Side-chain swaps in a minibinder against human Hikeshi

This site on human Hikeshi mixes nonpolar side chains with polar groups, acidic residues and exposed backbone, spread over strands and loops. A binder has to cover the greasy parts without leaving the polar ones stripped of water and short of partners.

Target sequence: MFGCLVAGRLVQTAAQQVAEDKFVFDLPDYESINHVVVFMLGTIPFPEGMGGSVYFSYPDSNGMPVWQLLGFVTNGKPSAIFKISGLKSGEGSQHPFGAMNIVRTPSVAQIGISVELLDSMAQQTPVGNAAVSSVDSFTQFTQKMLDNFYNFASSFAVSQAQMTPSPSEMFIPANVVLKWYENFQRRLAQNPLFW

Starting minibinder, 83 residues: SVFYLAEEMRRALEYVQRIYERAKKRLEQGDVEKALRALQLAYNFAKIALEHAQELGLTELIEEAQELIQQIEELMEKIRESQ

Backbone model:
């Protein structure tokens, strides 16, 4: 359903479902993160009339979570880049996640996605410095993120001598990543909304 | 590439299954309104998942989505008959 990407890290696609309509990604070492990308994987879009409110949460000086509304993802705007570097000491927002999502770990933040009615989302105001891009730049954004993902994944293919797997590890051949990348680019160029 | 799409589709159906299970728990707690909203959400996601699994020819996932849709419909109907 959802993906979460930070530059120089592997994409996260296995959100923790904390309620029927609420999903969370952990961001370890969040103090080193400047931007976060939240996107629809394209496997299952939102139902008609629904979308996702995107939140950022970090522990305050008392270890209590501060939640801030970053913005939205919808079927019409399936991805967004959020700047979080300025939010790590900001004021909290109203949020639907409650206290039960909270683990006091000084270096771990969270991205929360709440599946909501579009009408309800229209009445919410994001923090003023979070949103970076719009729907009309979706293709350009997706291309840049795919390039970053491919370059990051490729950085682990340094030599054949370093590719001796242990019996308990699973590996993906680098050409599988390249093939997926080329196929996705081709499909996106044919239909930017195919997902 | 179909392998990666099939894995992500399976995870999505697991999320939908969990929505259904949470709806049953809410019903046991007497929260009928929230249970029906959760079942409607699960139904909408399961229908979309079925359509995408059919487009990809993922036979096992088609069967799983169809079974989940039937379970959701049956529970929603049962709730409506008891109101």
């Amino acid at each position: 359903m959802f993906g979460c990407l930070v530059a120089g890290r592997l994409v996260q696609t296995a959100a923790q479902q904390v309620a029927e309509d609420k999903f969370v990604f952990d961001l370890p070492d969040y103090e080193s993160i400047n931007h976060v990308v939240v996107f629809m994987l394209g496997t299952i879009p939102f139902p008609e009339g629904m979308g996702g409110s995107v939140y950022f949460s970090y522990p305050d000086s008392n270890g209590m979570p501060v939640w801030q509304l970053l913005g939205f993802v919808t079927n019409g705007k399936p991805s967004a880049i959020f700047k979080i570097s300025g939010l790590k000491s900001g004021e909290g927002s109203q949020h639907p996640f409650g206290a039960m999502n909270i683990v006091r770990t000084p270096s771990v933040a969270q991205i929360g996605i709440s599946v909501e009615l579009l009408d309800s989302m229209a009445q919410q105001t994001p923090v003023g410095n979070a949103a970076v891009s719009s729907v009309d730049s979706f293709t350009q954004f997706t291309q840049k993120m795919l390039d970053n993902f491919y370059n990051f994944a490729s950085s682990f293919a340094v030599s054949q001598a370093q590719m001796t797997p242990s019996p308990s590890e699973m590996f993906i051949p680098a050409n599988v990543v390249l093939k997926w990348y080329e196929n996705f680019q081709r499909r996106l160029a044919q239909n930017p909304l195919f997902w | 590439s179909v392998f990666y799409l099939a894995e992500e589709m399976r995870r999505a159906l697991e999320y939908v299954q969990r929505i259904y299970e949470r709806a049953k728990k809410r019903l046991e707690q007497g929260d009928v309104e929230k249970a029906l909203r959760a079942l409607q959400l699960a139904y909408n996601f399961a229908k979309i998942a079925l359509e995408h699994a059919q487009e990809l020819g993922l036979t096992e996932l088609i069967e799983e989505a169809q079974e989940l849709i039937q379970q959701i419909e049956e529970l929603m109907e049962k709730i409506r008959e008891s109101q």

All structures and binding outcomes here were predicted by modelling the interface, and none was measured. Each variant made one swap in the binder and was compared with the baseline, the best design up to that point.

1. The first swap was asparagine 44 to glutamine, in helix 2, where the asparagine lay against target Pro47. Predicted affinity decreased sharply. The variant could not be placed on the target with confidence, and the original contact did not explain why one extra methylene cost so much.

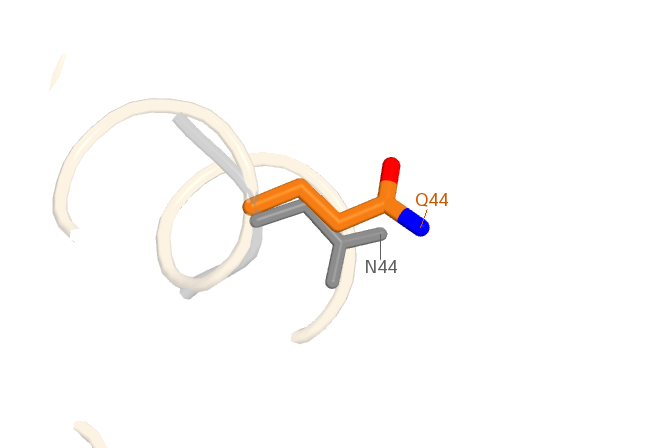
Asparagine 44 (gray) to glutamine (orange), with the old binder laid onto the new pose; target residues, blue in other close-ups, are too distant to be drawn. Here and below, any dashes link polar atoms that lie close in one sampled model; the text follows the consensus of the predictions, so the two can differ.

2. The same neighbor of target Pro47 was changed again, asparagine 44 to lysine. This variant far outperformed the start in silico and became the baseline. Binder Lys44 kept the contact with Pro47, which binder Ile48 now reached too. Lysine may have laid its methylenes along the proline ring while leaving its charge in water.

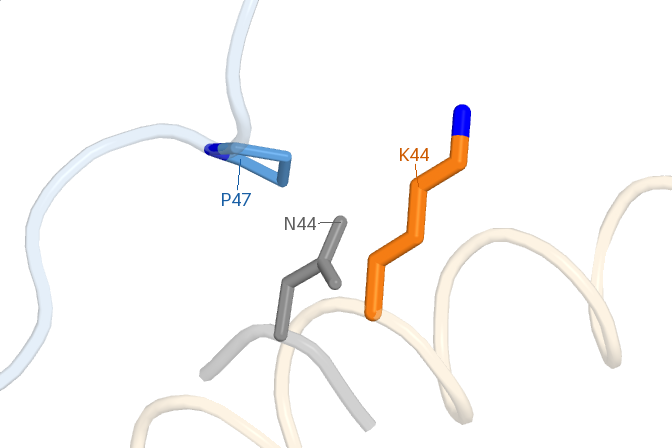
Asparagine 44 to lysine, beside target Pro47.

3. Phenylalanine 45 to glutamine replaced a helix 2 ring that touched target Met1, Ile44 and Pro47. The swap was predicted to be strongly deleterious. No reliable binding arrangement emerged, probably because a flexible, polar amide could not stand in for a ring among nonpolar side chains.

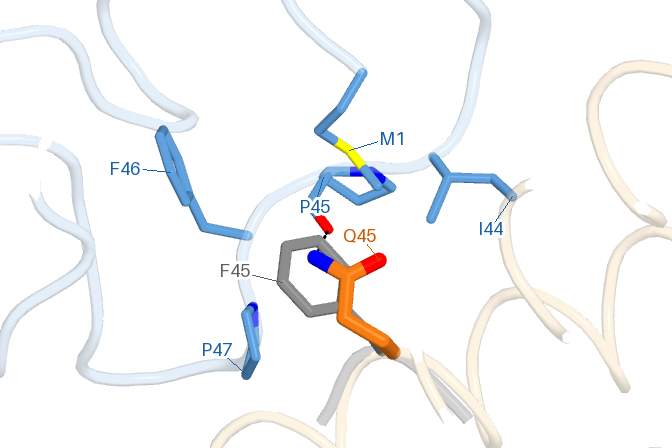
Phenylalanine 45 to glutamine, overlaid near target Met1, Ile44 and Pro47.

4. Phenylalanine 45 to tyrosine added a hydroxyl to that ring between target Met1, Ile44 and Pro47. The variant underperformed the baseline in silico. Tyrosine kept those partners, but binder Glu8 lost its hydrogen bond to target Thr13 and binder Met9 and Ala49 lost packing, while the binder's N-terminus met target Tyr150. Accommodating the hydroxyl may have disturbed the wider fit.

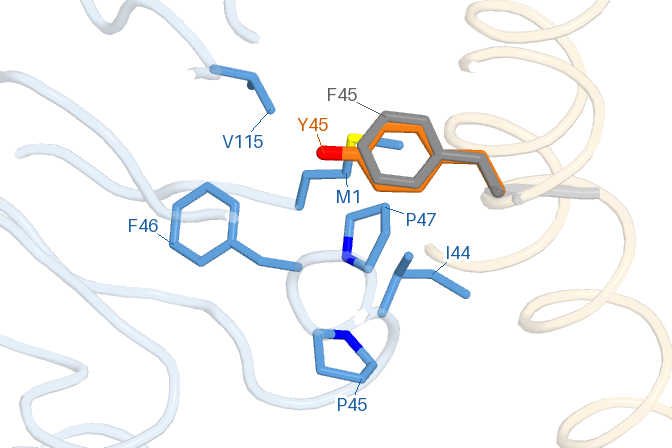
Phenylalanine 45 to tyrosine, overlaid near target Met1, Ile44, Pro47 and Val115.

5. Phenylalanine 45 to tryptophan enlarged the ring facing target Met1, Ile44 and Pro47. Predicted affinity increased, and the swap was carried forward with Lys44. Tryptophan additionally reached target Phe2, Phe23 and Val115 and hydrogen-bonded to the backbone of target Pro45. The binder shifted, and its Glu8 exchanged target Thr13 for hydrogen bonds to Met1 and Thr43. The indole likely filled the hollow better while finding a partner for its NH, though the shift may also have contributed.

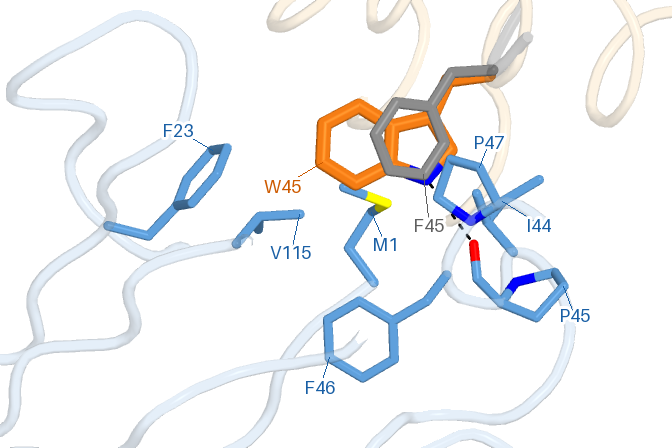
Phenylalanine 45 to tryptophan, overlaid near target Met1, Phe23, Pro45, Pro47 and Val115.

6. Glutamate 8 to leucine, in helix 1, replaced a carboxylate that hydrogen-bonded to the target backbone at Met1, Thr43 and Ile44 and to the Thr43 side chain. The change was predicted to be deleterious. Leucine touched only target Thr43, and binder Ala12 drew away from target Met1. Hydrogen bonds gained elsewhere apparently did not make up for those of the carboxylate.

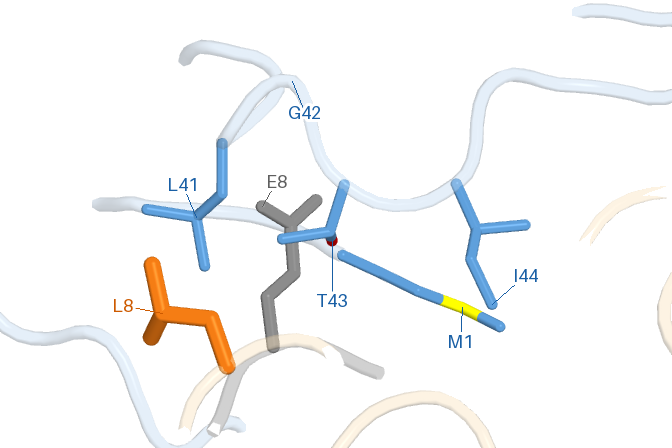
Glutamate 8 to leucine, with target Met1, Leu41, Thr43 and Ile44.

7. Methionine 9 to phenylalanine altered a helix 1 residue that only grazed target Thr43 and Ile44. This variant probably underperformed in silico. The ring settled against target Ile44, but binder Glu8 lost hydrogen bonds to target Met1 and Thr43, suggesting that the added bulk displaced its neighbor.

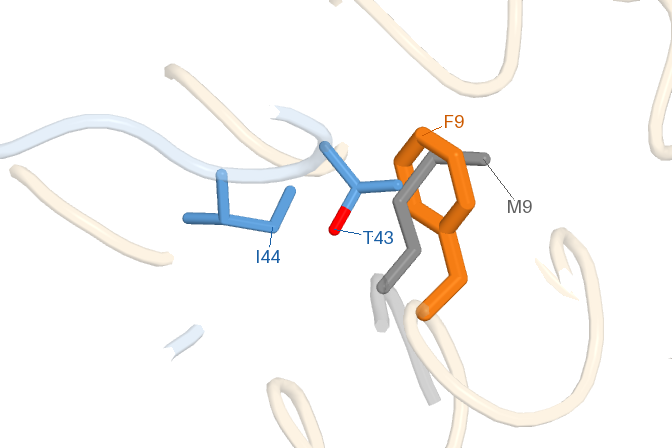
Methionine 9 to phenylalanine, overlaid near target Thr43 and Ile44.

8. Arginine 22 to isoleucine changed a helix 1 side chain that rested on target Ala19 and Glu20 and hydrogen-bonded to the Val18 backbone. The swap was predicted to be roughly neutral and was not kept. Isoleucine made only glancing contact with Ala19 and Glu20, while binder Val2 picked up target Gln160, Thr164 and Phe171. Either the arginine contributed little or the new contacts offset its loss.

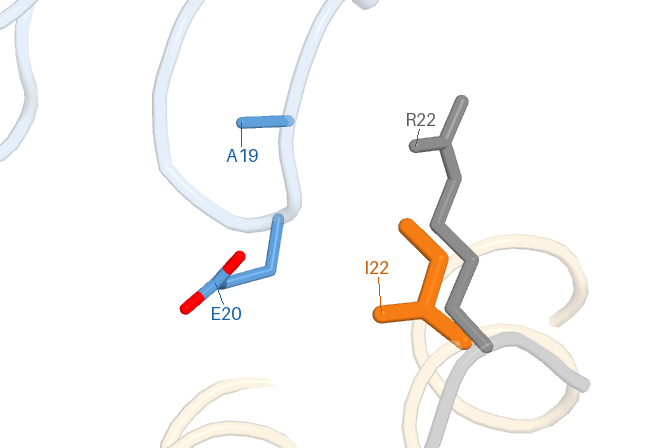
Arginine 22 to isoleucine, with target Ala19 and Glu20.

9. Methionine 9 to isoleucine put a branched side chain where methionine had brushed target Thr43 and Ile44. It was predicted to be beneficial and joined the baseline. Binder Ile9 sat against target Thr43, although binder Trp45 lost contact with target Ile44. Unlike phenylalanine, this compact residue seemed to fit the loop without disturbing binder Glu8.

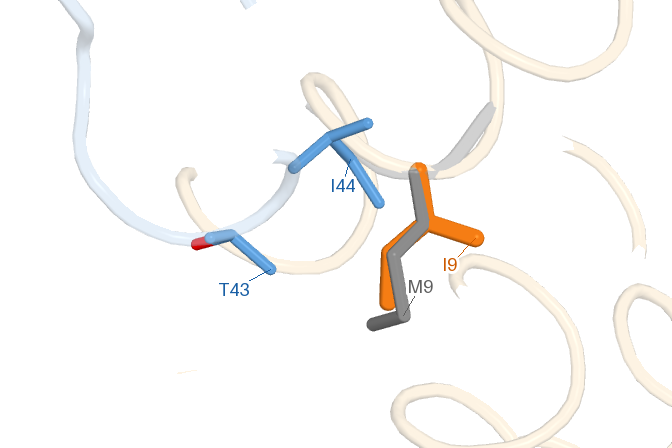
Methionine 9 to isoleucine, with target Thr43 and Ile44.

10. Isoleucine 19 to threonine introduced a hydroxyl where helix 1 leaned on target Glu20. Predicted affinity decreased. Threonine kept that contact and hydrogen-bonded to target Gln17, but binder Arg22 lost its hold on target Val18 and Glu20. The new bond may not have repaid the cost of shedding water and giving up nonpolar surface.

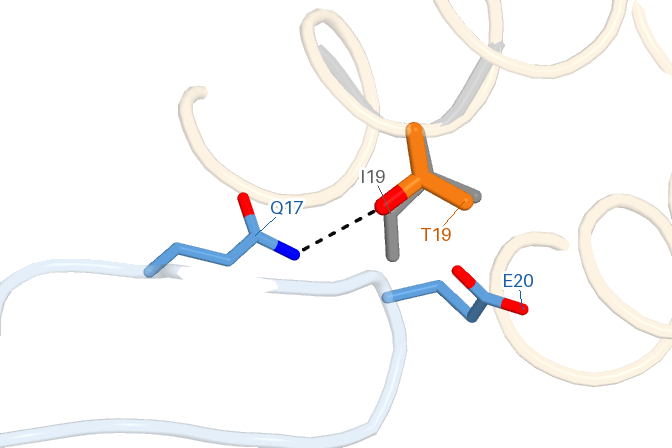
Isoleucine 19 to threonine, overlaid near target Gln17 and Glu20.

11. Tryptophan 45 to threonine exchanged the indole that contacted target Met1, Phe23, Pro47 and Val115 and bonded to the Pro45 backbone. In silico, the variant underperformed by a wide margin. As with glutamine here, modelling gave no dependable complex, consistent with a need for a large aromatic side chain.

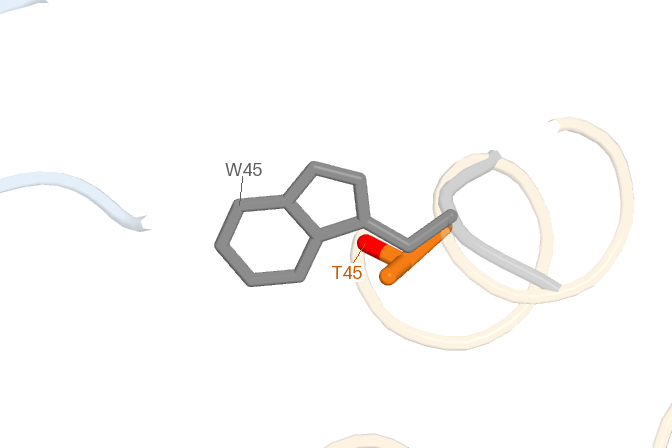
Tryptophan 45 to threonine, with the old binder laid onto the new pose.

12. Histidine 52 to arginine lengthened a helix 2 residue that touched target Thr43 and hydrogen-bonded to its backbone. Predicted affinity increased, making this the baseline. Arginine preserved both interactions and also lay against target Ile44, while binder Leu41 lost contact with target Pro47. The longer chain plausibly covered more of the loop while still donating the bond.

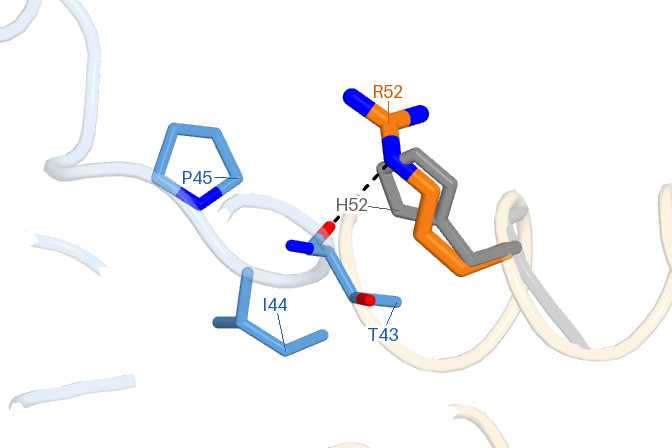
Histidine 52 to arginine, overlaid near target Thr43, Ile44 and Pro45.

13. Alanine 12 to leucine enlarged a helix 1 side chain in contact with target Met1 and Ile44. The result was a large decrease in predicted affinity. Leucine touched the same residues, but binder Glu8 lost its bonds to the target backbone at Met1 and Thr43, and binder Ser1 met target Asp147 and Tyr150. The extra volume probably levered the helix out of position.

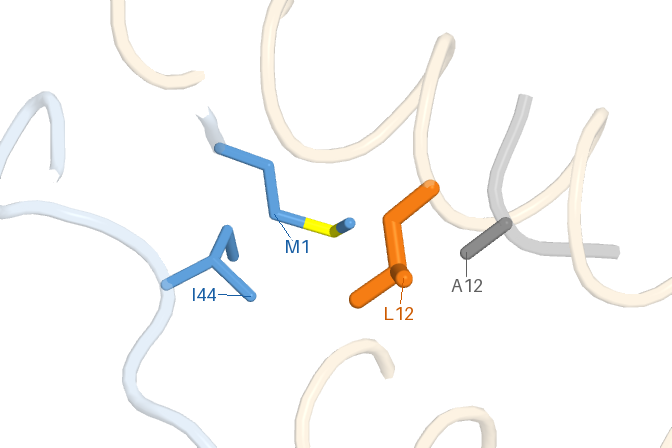
Alanine 12 to leucine, with target Met1 and Ile44.

14. Glutamate 8 to methionine placed a flexible thioether where the carboxylate bonded to target Met1, Thr43 and Ile44. This swap was predicted to be highly deleterious. Methionine contacted only Thr43, from which binder Ile9 and Arg52 lost their packing. Together with the leucine variant, this suggested that nonpolar contact could not replace glutamate's hydrogen bonds.

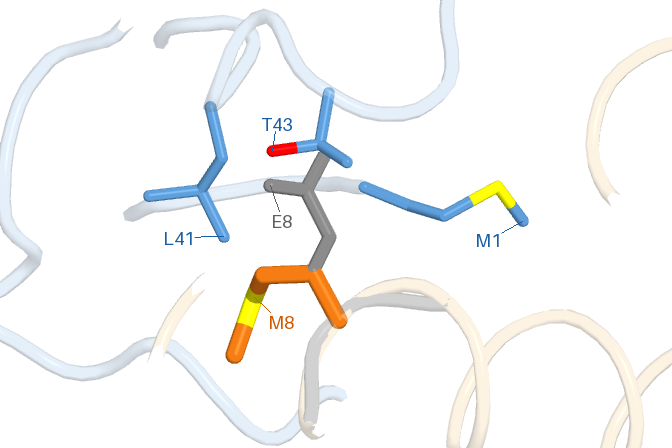
Glutamate 8 to methionine, with target Met1, Leu41 and Thr43.

The best design was variant 12, which combined methionine 9 to isoleucine, asparagine 44 to lysine, phenylalanine 45 to tryptophan and histidine 52 to arginine. It far outperformed the start in silico, and its interface was modelled with confidence.

Final sequence: SVFYLAEEIRRALEYVQRIYERAKKRLEQGDVEKALRALQLAYKWAKIALERAQELGLTELIEEAQELIQQIEELMEKIRESQ

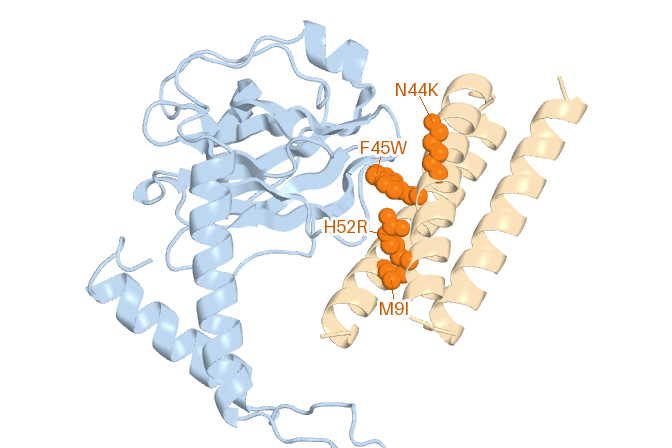
The final complex, with the target pale blue, the binder pale orange and side chains that differ from the start as orange spheres.

Against this target, the predictions favored a large aromatic at binder position 45, with tryptophan best at reaching target Met1, Phe23, Pro47 and Val115. Around the target loop from Thr43 to Pro47, they favored a hydrogen-bonding glutamate at binder position 8, compact isoleucine at 9, small alanine at 12, lysine at 44 and arginine as a long donor at 52. Beside target Glu20, isoleucine was preferred to threonine at binder position 19, while position 22 tolerated losing its charge. Binder Tyr15 against target Met1, Gln17 and Phe23, and the salt bridge from binder Arg26 to target Glu20, were also part of the modelled interface but were never varied.

The predictions argued against small or polar replacements at binder position 45, tyrosine included, as well as nonpolar residues at 8, glutamine at 44, extra bulk at 12 and probably an aromatic ring at 9. Added packing tended to be favored when it left binder Glu8 hydrogen-bonded to the target backbone.